The starting design was a nanobody (VHH) that had no confidently predicted pose on its target, an LSM domain-containing protein from Lachnospiraceae. All structures and effects described here were computed, with designs compared by their predicted interfaces, and none was measured.

Target: MLNEMEMKMHQAFGKDVRVTCKDGTVIEGHCTDFIQAIDNEPEVTEIGVLRGTMNLVGITEPEIEKIEYLD

Starting nanobody: QVKLEESGGGLVQAGGSLRLSCAASGRTSGIRFMGWFRQTPGKERELVAAIFLFSGYTHYADSVKGRFTISRDNAKSTVYLQMNSLKPEDTAVYYCAAQDWRIRGDYWGPGTQVTVSS

Backbone model:
Amino acid sequence: MLNEMEMKMHQAFGKDVRVTCKDGTVIEGHCTDFIQAIDNEPEVTEIGVLRGTMNLVGITEPEIEKIEYLD
Amino acid sequence: QVKLEESGGGLVQAGGSLRLSCAASGRTSGIRFMGWFRQTPGKERELVAAIFLFSGYTHYADSVKGRFTISRDNAKSTVYLQMNSLKPEDTAVYYCAAQDWRIRGDYWGPGTQVTVSS
């Protein structure tokens, strides 16, 4: 069962997003992947965000402050 | 620290196949994804393929979908790139990359040359 942030992460799949992390980092790009916690180690929900053509960043649910959908 | 070592590059004729390997050693417990990038002279590095190590999810650039396959060795921190139906346009230096979740840091291998002749 997904919590509120995890539902926002699921909704990000396939969209352009701006992710603000709790450490102040901002990651903007295309969300290419949604990985459920049960399928991951450590067991946390994760999205992949491709910045430009060369930078795929994995961002886990505990790291996220907010997600903005740019589409 | 994490060290990445690539192998398997070389010269191959168009239509042929190569298999690249990338072994990660050192403090690898925090590595969440590994992948392959390539670069030709005068262009930026581009992502070719990536795998999230524990989930097994994969991502491919459109230009290689259906021809390249990324996979992993569960017993070792090694990923592979199987490159089939190679074209001269695939000629590049191929770099292995890994992301460590804990420091949000990227590691890069030294690169291996792949040359596809017509």
């Amino acid at each position: 069962m997904l919590n509120e942030m995890e539902m926002k992460m699921h909704q990000a799949f396939g969209k352009d997003v701006r992710v603000t992390c709790k450490d102040g980092t901002v990651i903007e790009g295309h969300c290419t992947d949604f990985i459920q916690a049960i399928d991951n180690e450590p067991e946390v929900t994760e999205i992949g965000v491709l910045r430009g053509t060369m930078n795929l960043v994995g961002i886990t649910e505990p790291e996220i402050e907010k997600i903005e959908y740019l589409d | 620290q994490v060290k990445l070592e690539e192998s398997g590059g070389g010269l191959v004729q168009a239509g042929g196949s190569l298999r690249l390997s990338c072994a990660a050693s050192g403090r690898t417990s925090g590595i969440r994804f590994m992948g392959w990038f390539r670069q030709t002279p005068g262009k930026e590095r581009e992502l070719v393929a990536a795998i999230f190590l524990f989930s097994g999810y994969t991502h491919y650039a459109d230009s290689v979908k259906g021809r390249f396959t990324i996979s992993r060795d569960n017993a070792k921190s090694t990923v592979y790139l199987q490159m089939n139906s190679l074209k001269p346009e695939d000629t590049a230096v191929y770099y292995c990359a890994a992301q460590d979740w804990r420091i949000r840091g990227d590691y890069w291998g030294p690169g291996t040359q792949v040359t596809v002749s017509s």

Residues are numbered sequentially along each chain, without an antibody numbering scheme. Edits always refer to the binder, whose three variable loops are CDR1, CDR2 and CDR3.

## Step 1: Two acids

Ser55Asp+Arg104Glu put negative charges into CDR2 and CDR3, replacing residues with no known partners. The predicted effect was negative. The variant also lacked a reliable pose, so contacts could not explain the result.

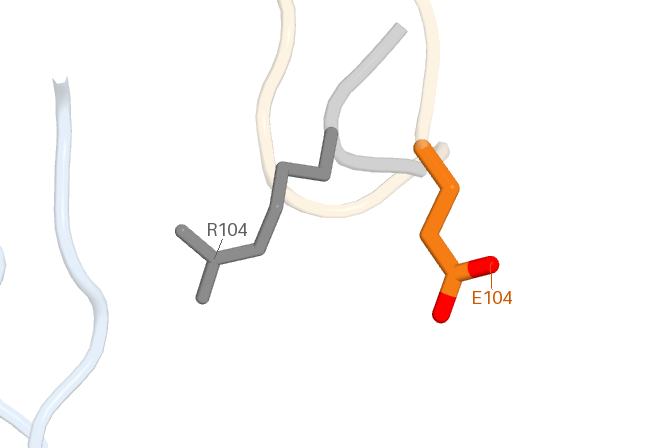
Arg104Glu, with the old binder overlaid on the new pose and no target residue near enough to draw; close-ups show old side chains gray, new ones orange and target residues blue. The close-ups each come from a single predicted structure, whose polar contacts are dashed; the text counts only contacts that most of the models share.

## Step 2: Relocating arginine

Arg32Val+Phe54Arg+Ser55Arg+Tyr57Phe removed a positive charge from CDR1, added two to CDR2 and took the hydroxyl off Tyr57. Predicted affinity decreased, and the placement stayed uncertain.

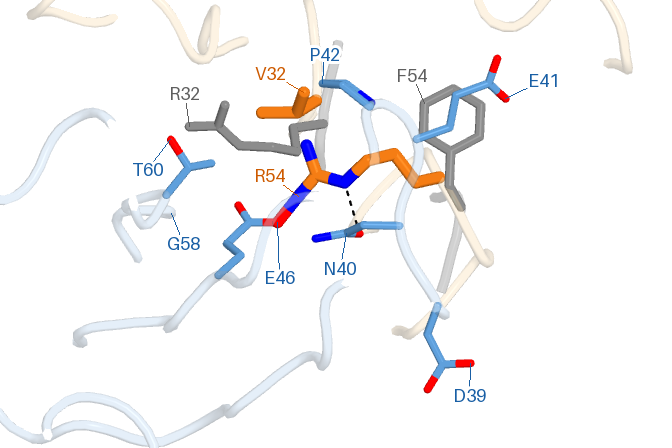
Phe54Arg and Arg32Val, with target Asp39, Asn40, Glu41 and Glu46.

## Step 3: Redistributing bulk

Arg32Tyr+Ala50Met+Phe52Ser+His59Asn added an aromatic ring to CDR1 while removing two rings from CDR2 and enlarging its alanine. The set was predicted to be about neutral, gave no dependable pose and was not kept.

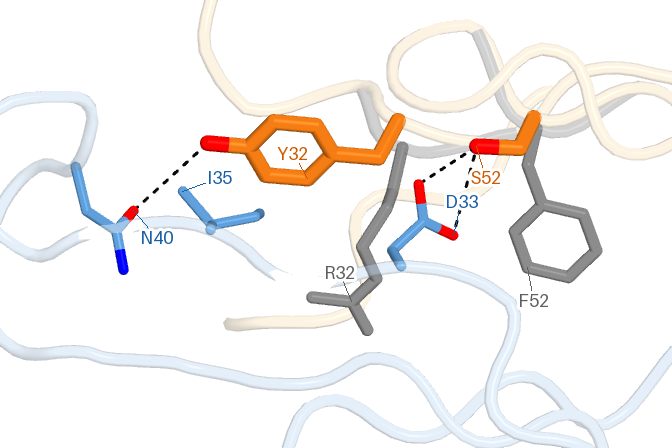
Arg32Tyr and Phe52Ser, with the old binder overlaid on the new pose beside target Asp33, Ile35 and Asn40.

## Step 4: Two phenylalanines

Phe33Ala+Phe54Ile exchanged aromatic rings in CDR1 and CDR2 for smaller aliphatic groups. This was predicted to be deleterious, though no trustworthy interface showed why.

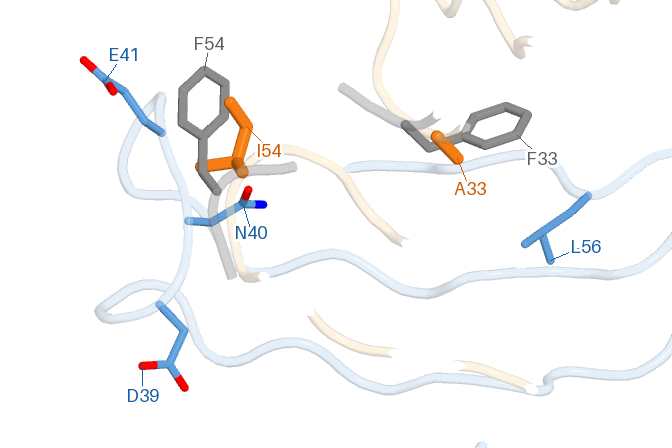
Phe54Ile and Phe33Ala, with target Asp39, Asn40, Glu41 and Leu56.

## Step 5: All three loops

Phe33Tyr+Phe52Ala+Tyr57Ile+Arg104Met added a hydroxyl to CDR1, stripped two rings from CDR2 and removed a CDR3 charge. Predicted affinity fell, again without a settled pose.

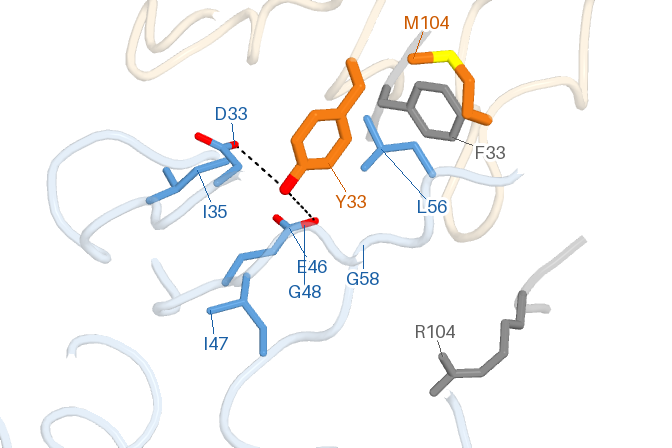
Phe33Tyr and Arg104Met, with target Asp33, Ile35, Glu46 and Leu56.

## Step 6: Tyrosine and glycine

Arg32Tyr+Ser55Gly paired an aromatic residue in CDR1 with a more flexible CDR2 backbone. The predicted effect was negative, and the binder's position remained unresolved.

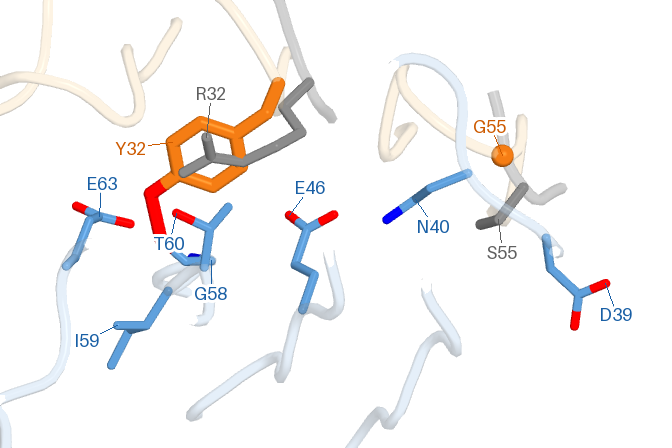
Arg32Tyr and Ser55Gly, with target Asp39, Asn40, Glu46 and Glu63.

## Step 7: Two isoleucines

Ser55Ile+Tyr57Ile replaced two hydroxyl-bearing CDR2 residues with branched hydrocarbons. The pair was predicted to be deleterious, and the extra hydrophobicity brought no convincing pose.

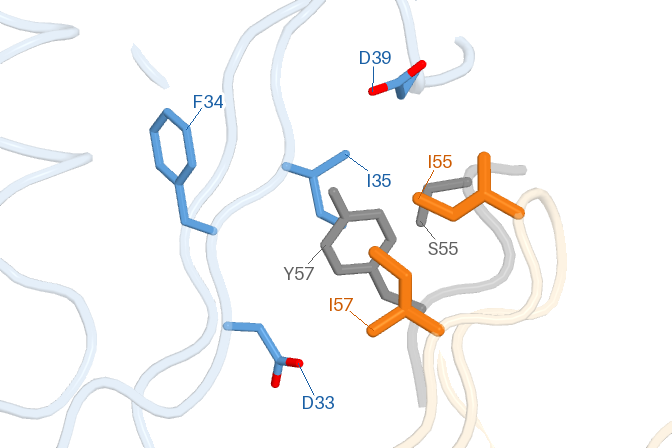
Ser55Ile and Tyr57Ile, with target Asp33, Phe34, Ile35 and Asp39.

## Step 8: Smaller, polar residues

Arg32Ser+Trp101Asp shortened large side chains in CDR1 and CDR3 and made the binder more negative. Predicted affinity decreased, with no reliable contacts to interpret.

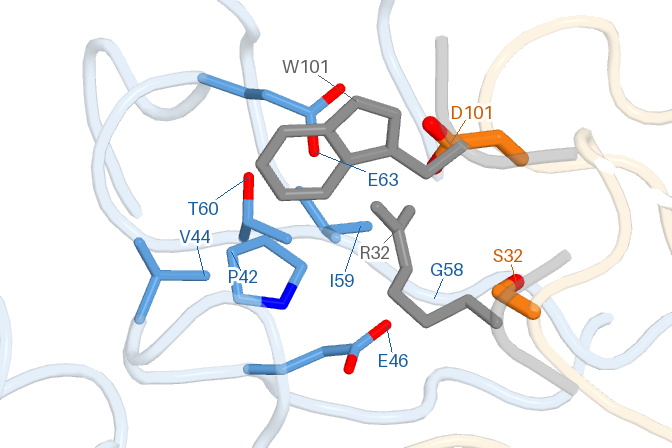
Arg32Ser and Trp101Asp, with target Glu46, Thr60 and Glu63.

## Step 9: Rearranging charge

Arg32Asp+Tyr57Lys reversed a CDR1 charge and put an amine in place of a CDR2 ring. With the pose still in doubt, the predicted effect was negative.

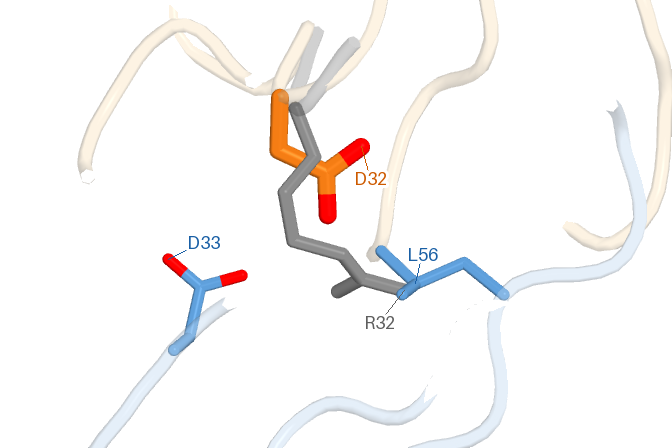
Arg32Asp, with the old binder overlaid on the new pose beside target Asp33 and Leu56.

## Step 10: Amide and branched chain

Ser55Asn+Tyr57Ile gave CDR2 an amide and a nonpolar side chain. Like both earlier sets containing Tyr57Ile, it was predicted to be deleterious, but none isolated that edit or yielded a firm pose.

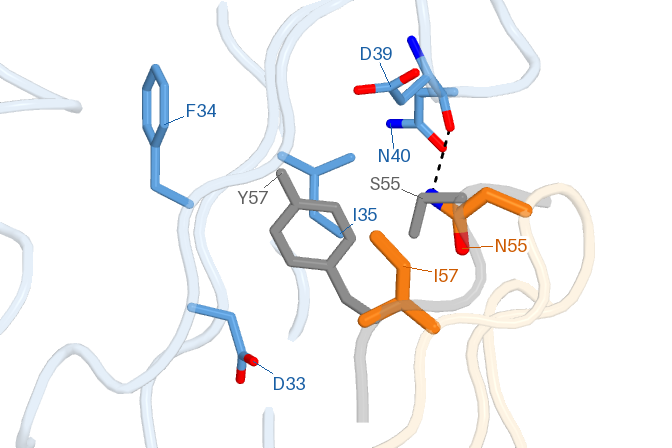
Ser55Asn and Tyr57Ile, with target Asp33, Ile35, Asp39 and Asn40.

## Step 11: A more polar CDR2

Phe52Tyr+Phe54Ser+Ser55His+Arg104Ser added hydrogen-bonding groups to CDR2 and shortened a CDR3 arginine. Predicted affinity dropped, for reasons the uncertain placement left open.

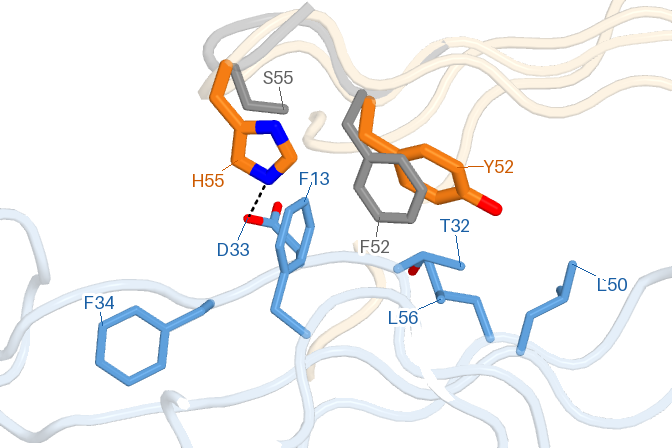
Phe52Tyr and Ser55His, with the old binder overlaid on the new pose beside target Thr32, Asp33, Phe34 and Leu56.

## Step 12: Opposite charges

Ser55Arg+Gln99Asp made a neutral CDR2 position basic and a neutral CDR3 position acidic. The predicted effect was negative, and no clear pose emerged.

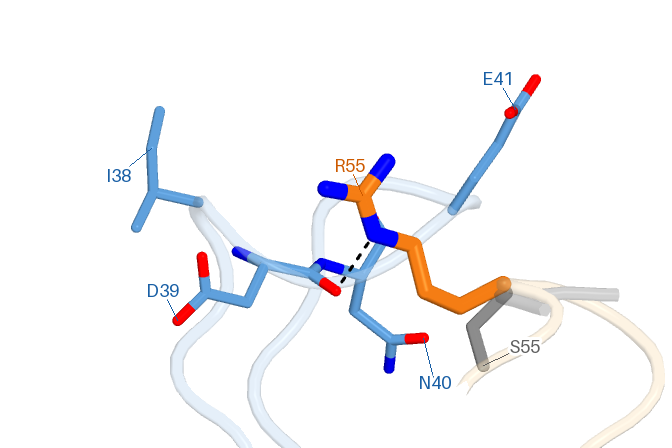
Ser55Arg, with the old binder overlaid on the new pose beside target Ile38, Asp39, Asn40 and Glu41.

## Step 13: Leucine and lysine

Phe52Leu+Ser55Lys traded a CDR2 ring for an aliphatic chain and added a positive charge nearby. Predicted affinity decreased without a credible pose, leaving the starting design as the running best.

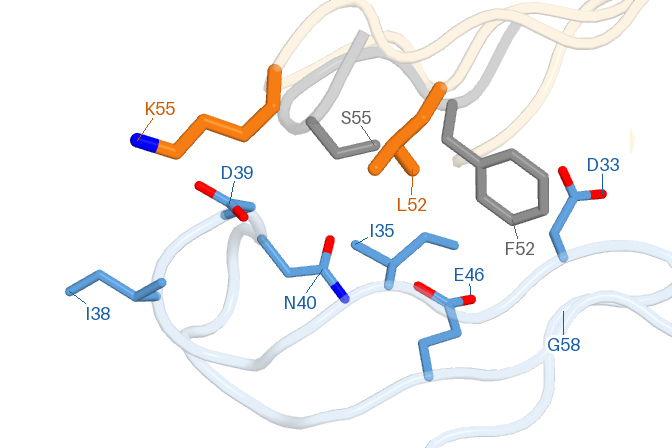
Phe52Leu and Ser55Lys, with target Asp33, Ile35, Asp39 and Glu46.

## Step 14: Nonpolar side chains

Ile31Leu+Phe33Leu+Ser55Ala+Gln99Trp placed two leucines in CDR1, an alanine in CDR2 and a tryptophan in CDR3, all at positions without established contacts. Predicted affinity increased greatly, and the variant became the running best.

The binder now had a defined pose. Its Leu33 packed against Leu56 and Val57 on a target strand. Its Trp99 lay against target Asn55 and Leu56 and hydrogen-bonded to the Leu56 backbone. Binder Ala55 fitted against target Ile35 and Asn40, while Leu31 had no consistent partner.

Covering the hydrophobic strand probably helped anchor the binder, and tryptophan suits such a site because it combines a broad face with a hydrogen-bond donor. No edit could be credited alone.

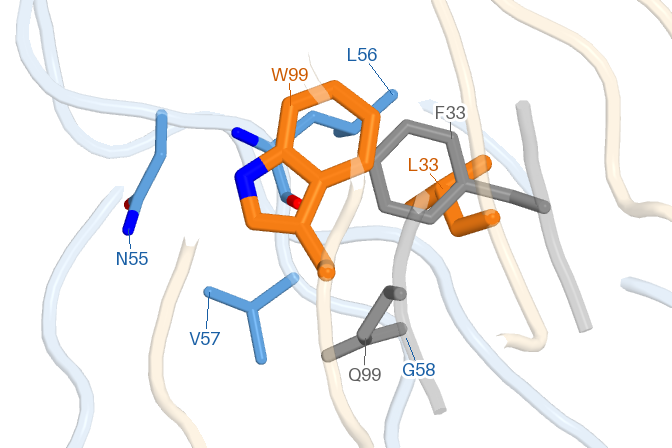
Gln99Trp and Phe33Leu, with target Asn55, Leu56, Val57 and Gly58.

## Step 15: Tyrosine and aspartate

Tyr57Gln+Asp106Ala altered CDR2 and CDR3. Tyr57 had packed against target Ile35 and Asp39 and hydrogen-bonded to the latter, whereas Asp106 had only grazed target Asn55. The pair was predicted to be strongly deleterious and was discarded.

Gln57 still touched target Ile35 but hydrogen-bonded to target Asp33 instead, and Ala106 had no lasting contact. New contacts from binder Arg45 to target Met54 and binder Trp101 to target Glu63 did not compensate. Losing the ring and its link to Asp39 was a plausible cause, although Asp106Ala may have contributed.

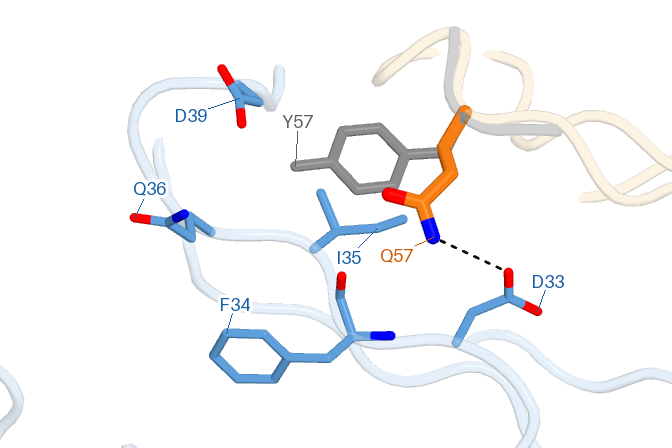
Tyr57Gln, with target Asp33, Phe34, Ile35, Gln36 and Asp39.

## Step 16: Relocating phenylalanine

Phe52Ser+Arg104Phe removed a ring from CDR2 and added one to CDR3. Phe52 had rested on target Asp33, Ile35 and Glu46, while Arg104 had no regular partner. The predicted effect was strongly negative, and the running best stood.

The variant no longer had a reliable pose. Serine probably could not cover the strand surface that phenylalanine had occupied, though Arg104Phe was not tested separately. Phe52Ser had also been part of the neutral step 3, when there was no defined interface to lose.

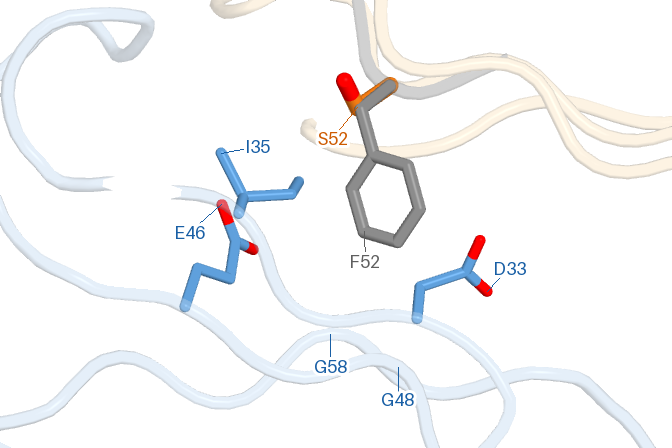
Phe52Ser, with the variant overlaid on the earlier design's pose beside target Asp33, Ile35, Glu46 and Gly48.

## Step 17: Basic residues in CDR3

Trp101Arg+Arg104Lys added one positive charge and changed the shape of another. Trp101 had just brushed target Glu63, and Arg104 had made no persistent contact. Predicted affinity increased, making this the running best.

Arg101 formed salt bridges with target Asp23 and Glu63, hydrogen-bonded to target Thr25 and packed against target Cys21 and Val57. Lys104 found no steady partner. Binder Leu47 and Ala55 gained contacts with target Met54 and Asp39, respectively, while binder Leu33 lost target Val57, and binder Phe37 and Trp99 lost target Asn55.

The gain likely came from arginine, whose guanidinium group can engage two carboxylates, although the edits were not separated.

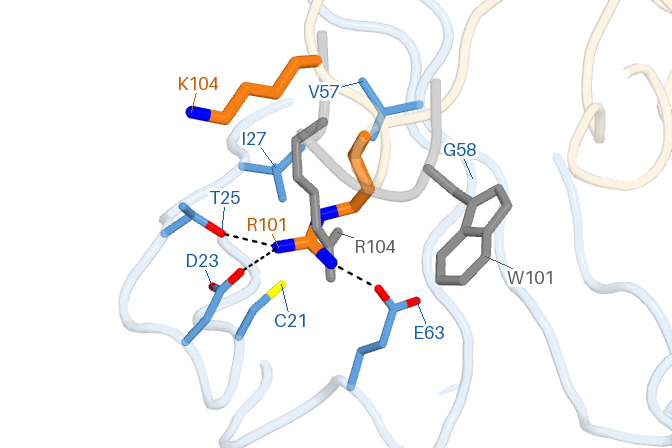
Trp101Arg and Arg104Lys, with target Cys21, Asp23, Thr25, Val57 and Glu63.

## Step 18: Threonine and arginine

Arg32Thr+Lys104Arg shortened a CDR1 side chain and restored the original residue at 104. Arg32 had formed a salt bridge with target Glu46 and hydrogen bonds to target Asn40 and the Glu41 backbone; Lys104 had been unengaged. The pair was predicted to be beneficial and was kept.

The pose shifted, and binder Thr32 only skimmed target Glu46. Arg104 now made the salt bridges to target Asp23 and Glu63 and packed on target Cys21, Asp23 and Thr25, while Arg101 paired with Glu46. Binder Leu33 regained target Val57, and binder Phe37 met target Leu50 and Asn55. Binder Leu47 lost target Met54, and binder Phe52 and His59 lost target Leu56.

Arg104 had been idle while Trp101 was present, so its value probably depended on this rearrangement, in which CDR3 served both acidic sites.

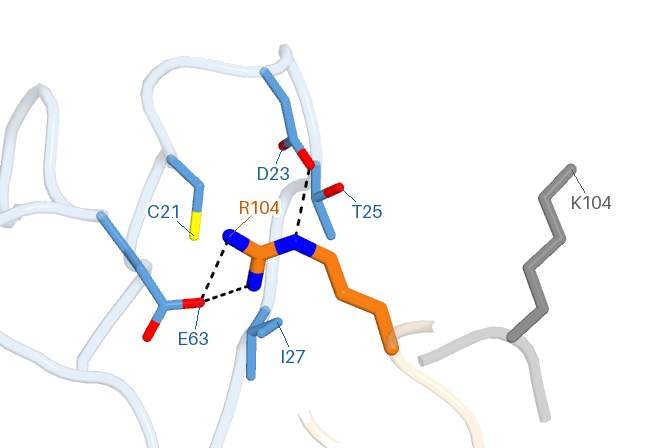
Lys104Arg, with the old binder overlaid on the new pose beside target Cys21, Asp23, Thr25 and Glu63.

## What the predictions favored

The design from step 18 was the overall best, with a confidently modelled interface and far higher predicted affinity than the start. It carried Ile31Leu+Arg32Thr+Phe33Leu+Ser55Ala+Gln99Trp+Trp101Arg.

Final nanobody: QVKLEESGGGLVQAGGSLRLSCAASGRTSGLTLMGWFRQTPGKERELVAAIFLFAGYTHYADSVKGRFTISRDNAKSTVYLQMNSLKPEDTAVYYCAAWDRRIRGDYWGPGTQVTVSS

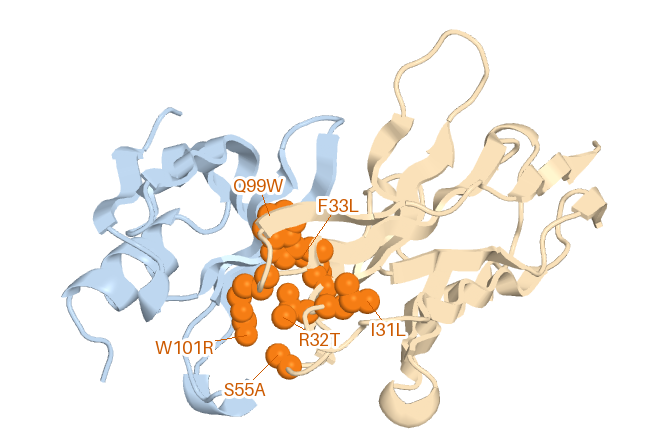
The final complex, with the target pale blue, the binder pale orange and side chains differing from the start as orange spheres.

The predictions favored nonpolar cover for target Leu56 and Val57, supplied by binder Leu33 and Trp99, with the tryptophan finally hydrogen-bonding to the target's Gly58 backbone. Around target Ile35, they favored aromatic residues at binder positions 52 and 57 and a small alanine at 55, with Tyr57 hydrogen-bonding to target Asp39 and the Gln36 backbone. For target Glu46 and the Asp23 and Glu63 pair, they favored arginines at binder positions 101 and 104. Framework residues Phe37, Glu44, Arg45, Leu47 and Trp108 extended the interface over target Leu50 and Thr53 to Asn55.

Since every edit was tested in combination, the cautions remained inferences. The predictions argued against replacing the rings at 52 and 57 with smaller polar groups. They also disfavored every set that added an acid to the binder, and every set that put a large or charged residue at 55, although those all lacked a reliable pose.